# Interface variants of a minibinder against coatomer subunit epsilon-1-like

The target is coatomer subunit epsilon-1-like from Spermatophyta.

Target sequence: MAVAAAPDHLFHLRNNFYLGSFQAAINNSDLPNLSPDNAVERDCLVYRSYIALGSYQLVINEIDSAAATPLQAVKLLALYLSNPHDKESTIASLKEWLADPAIGSNAILRLIAGIVFMHEEDYIEALKHTNAGGTMEL

Starting binder: GLSLKQQIYRNLISLEGMSGREARAIARAQGITIEELVLIVAFPVPRAELPRIRDRDRDRDRDRDQ

A model of the two together, with the target as the first chain:
């Protein structure tokens, strides 16, 4: 099972996403033979690109209940943005997931929590749920 | 130290799995601040809330219409 360092199959996709070229990220996302972890990361970047383009309902419809925790978190963000009159239900679901010891430490879930609470201008909650990144040098 | 919002931005970048060096390199290449990078990559907002200079200057759709 020892494998030489594999090429970064997500390099082009990540670059498109972080440069804000969201349609290009989507258009270049057909990447076969990804490891399970890379496939989840690919899907997260693709659906976050759809969210950035405003395609919330597509994300909500395509991510089903069997999807991995990071994708479920992305779905919660789409639900939050698409349905502002029912956002408190989405926030309650988010808080329930964050409190679950089996999944609450997931980095993407905590990232989405930070985004949602920043949007709510609840900076105390945003800091509380993101406080694993204090070692980054910026 | 860092303001509350600045600490949250650093935490978001770290949760993204991006090193501080990578984040600075991306922000420098885009001509934006780290805070604006956080808005672009992590906070999906209507286009009107994002720095717009790059979108305006590099309109690919206009090139296609020729």

All structures are computed, and every outcome comes from comparing predicted interfaces, not from measurement.

## The binder's first two helices

Variant 1 swaps N to F at position 11 and I to Y at position 13. N11 hydrogen-bonds to target T130, while I13 has no steady partner. With these swaps, the predicted interaction is undermined, and the starting binder remains the parent. The variant cannot be placed confidently, perhaps because phenylalanine cannot supply that hydrogen bond.

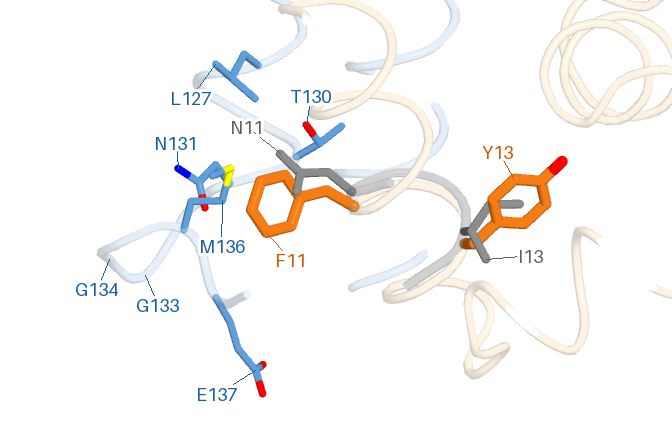
Binder F11 and Y13 (orange) replace N11 and I13 (gray), shown with target residues (blue) including T130 and N131. These views use one predicted model apiece and draw its polar contacts as dashes; only those that persist from model to model count as bonds in the text.

Variant 2 swaps E to L at position 16 and M to A at position 18. E16 forms a salt bridge with target R48 and a hydrogen bond with target Y18, which M18 also touches. The pair seems to hurt predicted binding. No reliable pose emerges; lost charge pairing and reduced packing are both plausible causes.

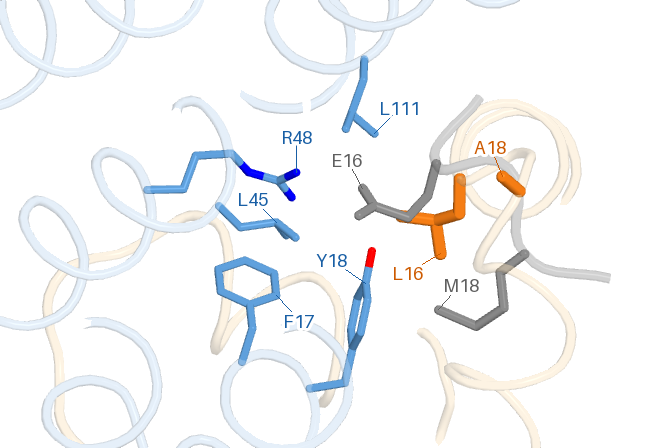
The swaps to L16 and A18, with target Y18, R48 and L111.

Variant 3 swaps L to R at position 15 and I to M at position 26. L15 nestles among target A107, R110, L111 and T130; I26 meets target Y18. The prediction classes this mutant as strongly affinity-reducing. Its placement is uncertain, but arginine probably suits neither the nonpolar surroundings nor the like charge of target R110.

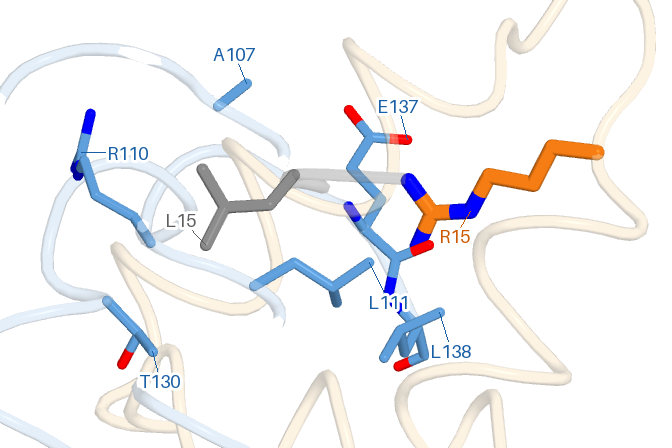
The swap to R15, overlaid on the parent's pose, with target A107, R110 and L111.

Variant 4 swaps K to T at position 5 and E to R at position 16. K5 lies against target M118 and Y123, and E16 pairs with target R48. It would seem that these swaps leave predicted affinity far lower. No dependable pose results, possibly because charge reversal turns attraction into repulsion.

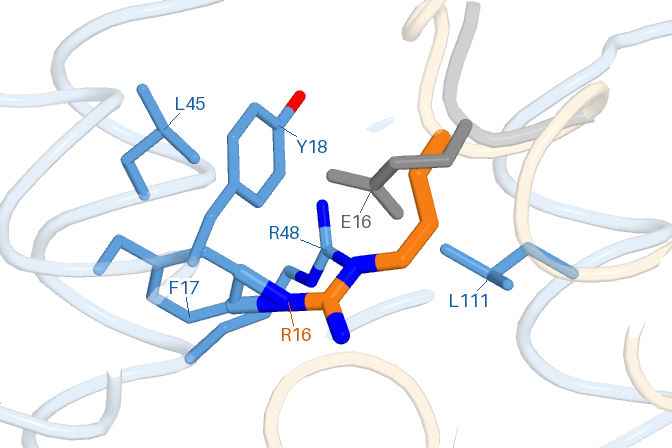
The swap to R16, with target Y18, R48 and L111.

## The third helix and surrounding contacts

Variant 5 swaps V to I at position 41 and P to T at position 44. V41, in the third helix, touches target F17 and Y18; P44, in the following loop, touches target I51 and A52. The model expects binding to hold, and the parent stays. I41 meets target Y18 and makes a backbone hydrogen bond to target R48, while T44 contacts target R48 and A52. Gains and losses may cancel.

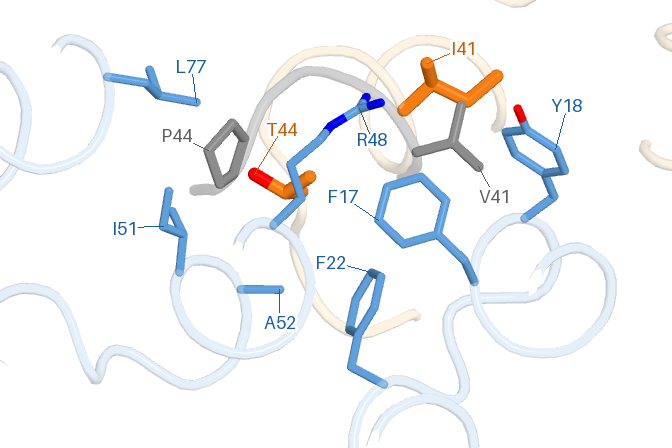
The swaps to I41 and T44, with target Y18, R48 and A52.

Variant 6 swaps L to F at position 37 and V to I at position 41. L37 only grazes target Y18, while V41 rests on target F17 and Y18. Owing to this pair, the predicted interaction is reinforced, and the variant becomes the parent. F37 now packs against target Y18, whereas I41 makes only light contacts. Aromatic packing is a likely contributor, although neither swap is tested alone.

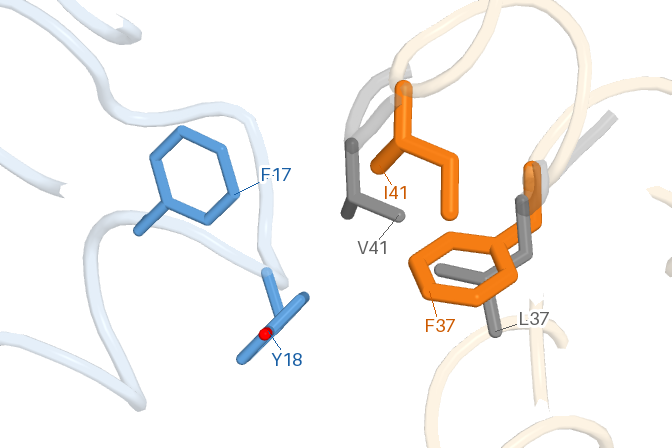
The swaps to F37 and I41, with target F17 and Y18.

Variant 7 swaps Q to R at position 30 and I to Y at position 40. Q30 touches target L19 and hydrogen-bonds to the backbone of target Y18; I40 touches target F22. The changes seem not to matter for predicted binding and are dropped. R30 bonds to the backbone of target Y18 and L19, and Y40 still meets target F22, so both apparently fill the old roles.

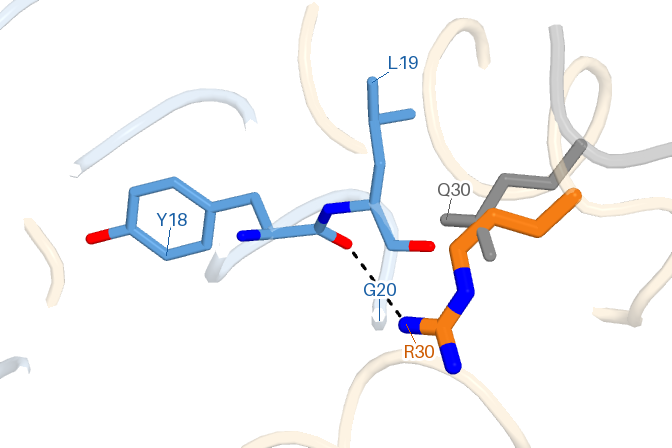
The swap to R30, with target Y18, L19 and G20.

## The first helix, loops and scaffold

Variant 8 swaps I to V at position 8 and P to G at position 44. I8 contacts target M118, Y123, A126 and L127; P44 contacts target A52. The mutant is predicted to be affinity-enhancing and becomes the parent. V8 loses target Y123, and G44 only brushes the target. Elsewhere, binder K5 and F43 gain packing, while E16 loses target Y18 and I40 loses target F22. Smaller residues may let the binder settle differently.

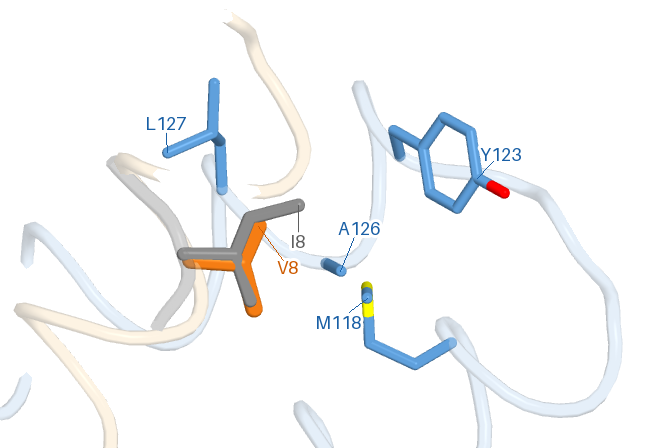
The swap to V8, with target M118, Y123, A126 and L127.

Variant 9 swaps E to L at position 16 and V to I at position 45. E16 engages target R48 and L111; V45, in a loop, has no stable contact. Predicted affinity appears to end up far lower. L16 still touches target L111, but the salt bridge disappears, and binder F37 and I41 lose aromatic contacts. The missing charge is the likeliest cause.

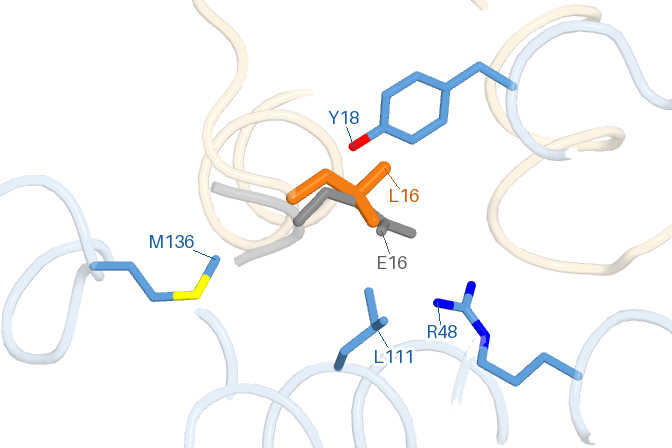
The swap to L16, with target Y18, R48 and L111.

Variant 10 swaps I to V at position 26 and L to M at position 39. I26 skims target Y18, and L39 has no regular partner. The model expects binding to fall sharply. V26 skims target Y18 and L19, and M39 gains nothing, so the contacts do not explain the drop.

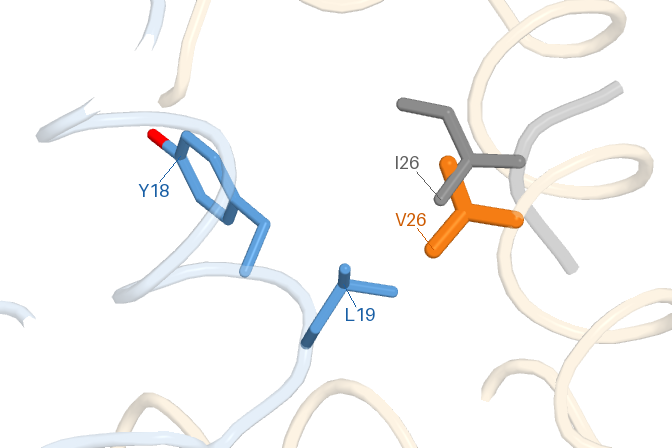
The swap to V26, with target Y18 and L19.

Variant 11 swaps V back to I at position 8 and R to Y at position 24. V8 touches target M118, A126 and L127; R24 makes no lasting contact. The predicted interaction is undisturbed by these swaps, and the parent is retained. I8 regains target Y123, while Y24 finds no partner. Position 8 apparently accepts either branched side chain.

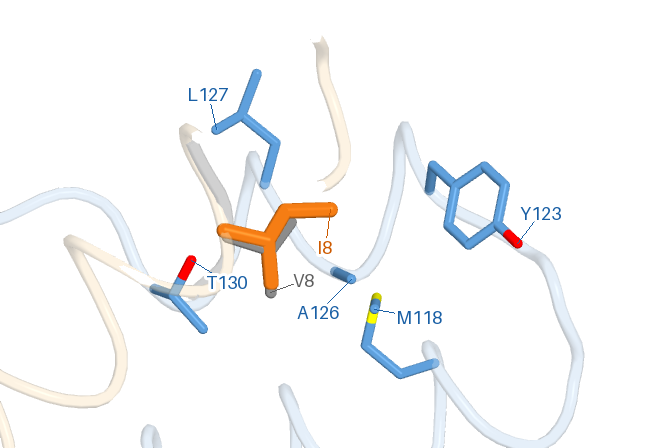
The swap to I8, with target M118, Y123, A126 and L127.

Variant 12 swaps E to L at position 16 and I to L at position 32. E16 pairs with target R48, while loop residue I32 lacks steady contacts. The combination seems to hurt predicted binding badly. L16 keeps target L111 and adds a backbone hydrogen bond to target Y18; L32 remains unengaged. That bond apparently cannot replace the salt bridge.

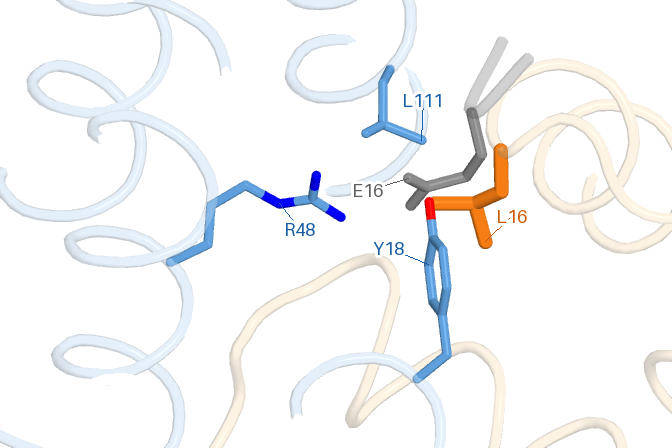
The swap to L16, with target Y18, R48 and L111.

## Contacts around target T130, Y18 and R48

Variant 13 swaps N to S at position 11 and I to D at position 41. N11 hydrogen-bonds to target T130 and N131; I41 sits against target F17 and Y18. The computed classification is strongly affinity-reducing. No trustworthy pose is found. Serine may be too short for those bonds, and aspartate is probably costly to bury against aromatic rings.

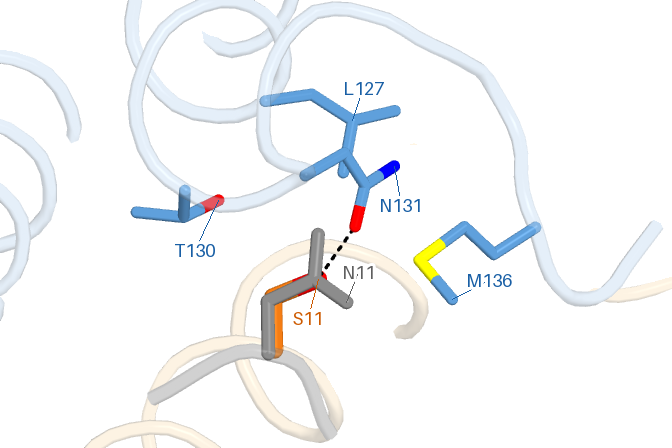
The swap to S11, with target L127, T130 and N131.

Variant 14 swaps K to A at position 5 and L to F at position 15. K5 touches target M118, and L15 touches target A107, R110, L111 and T130. These swaps would seem to leave modelled affinity much lower. A5 meets target Y123 instead, and F15 keeps leucine's partners while adding target A132. The ring may fit poorly despite its reach, or lysine's packing may be missed.

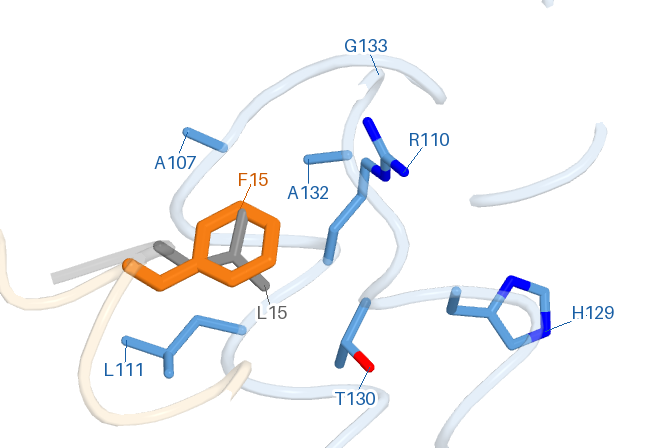
The swap to F15, with target A107, R110, L111 and T130.

Variant 15 swaps M to P at position 18 and G to N at position 44, both in loops. M18 rests on target Y18; G44 grazes target F22 and A52. Binding is expected to fall steeply. P18 loses that contact, although binder E16 and A23 now reach target Y18, and N44 meets target A52. Either swap could restrict the shapes its loop can adopt.

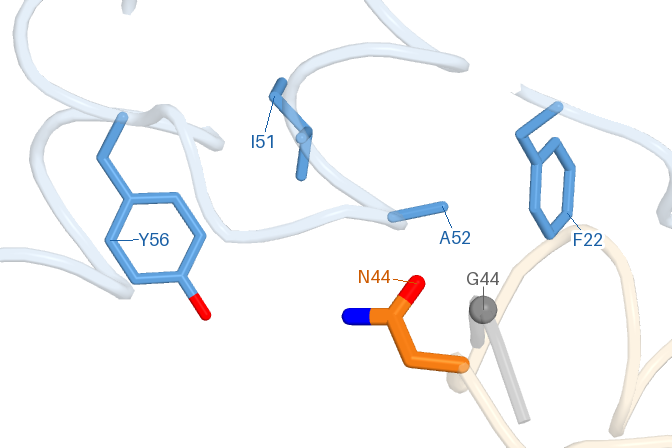
The swap to N44, with target F22, I51 and A52.

Variant 16 swaps E to F at position 16 and F to Y at position 43. E16 pairs with target R48; F43 lies against target I115, M118 and H119. Because of these swaps, the predicted interaction is severely undermined. F16 retains only target L111, and Y43 loses target H119. The broken salt bridge probably contributes, and the added hydroxyl may too.

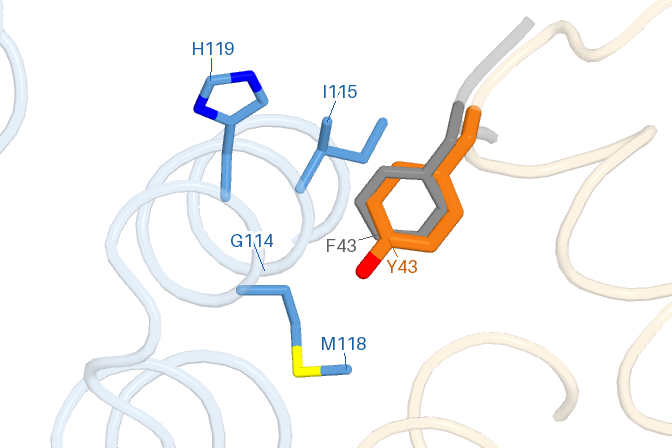
The swap to Y43, with target I115, M118 and H119.

Variant 17 swaps L to Y at position 15 and E to Y at position 16. Both old residues touch target L111, and E16 also pairs with target R48. The changes seem to hurt predicted binding greatly. The binder cannot be positioned reliably, plausibly because two bulky rings crowd the site while the charge pair is lost.

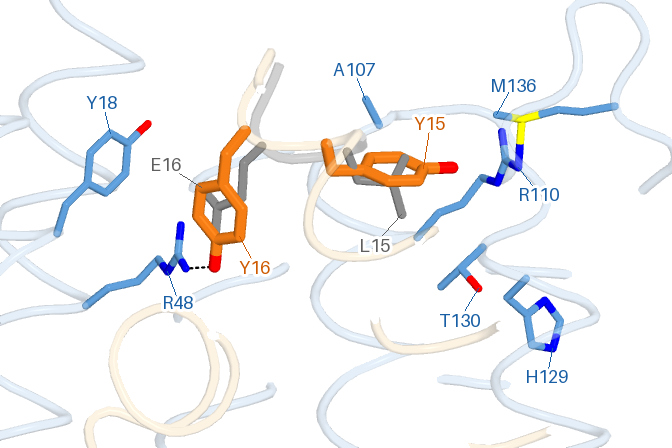
The swaps to Y15 and Y16, with target R48, A107, R110 and T130.

## The interface as a whole

The best design is variant 8, which carries V8, F37, I41 and G44. Its interface is confidently modelled, and its predicted binding is far better than the starting binder's.

Final binder: GLSLKQQVYRNLISLEGMSGREARAIARAQGITIEEFVLIIAFGVPRAELPRIRDRDRDRDRDRDQ

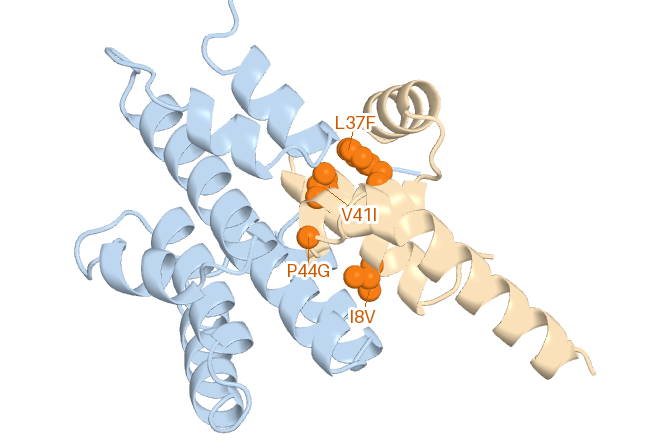
The final complex, with the target pale blue, the binder pale orange and side chains changed from the start as orange spheres.

The predictions favor a first helix that lays aliphatic side chains at positions 8, 12 and 15 against the target's helices, with asparagine at 11 bonding to target T130 and N131 and glutamate at 16 pairing with target R48. They also favor hydrophobic packing around target Y18, supplied by binder M18, F37 and I41, phenylalanine at 43 against target I115, M118 and H119, and glycine in the loop at 44. Positions 30 and 40 appear more tolerant.

Because the swaps come in pairs, individual preferences remain inferences. The clearest changes to avoid are replacing E16 with a nonpolar, aromatic or positive residue and putting arginine or an aromatic ring at 15. Replacing N11, or introducing proline at 18 or aspartate at 41, also accompanies weaker predicted binding.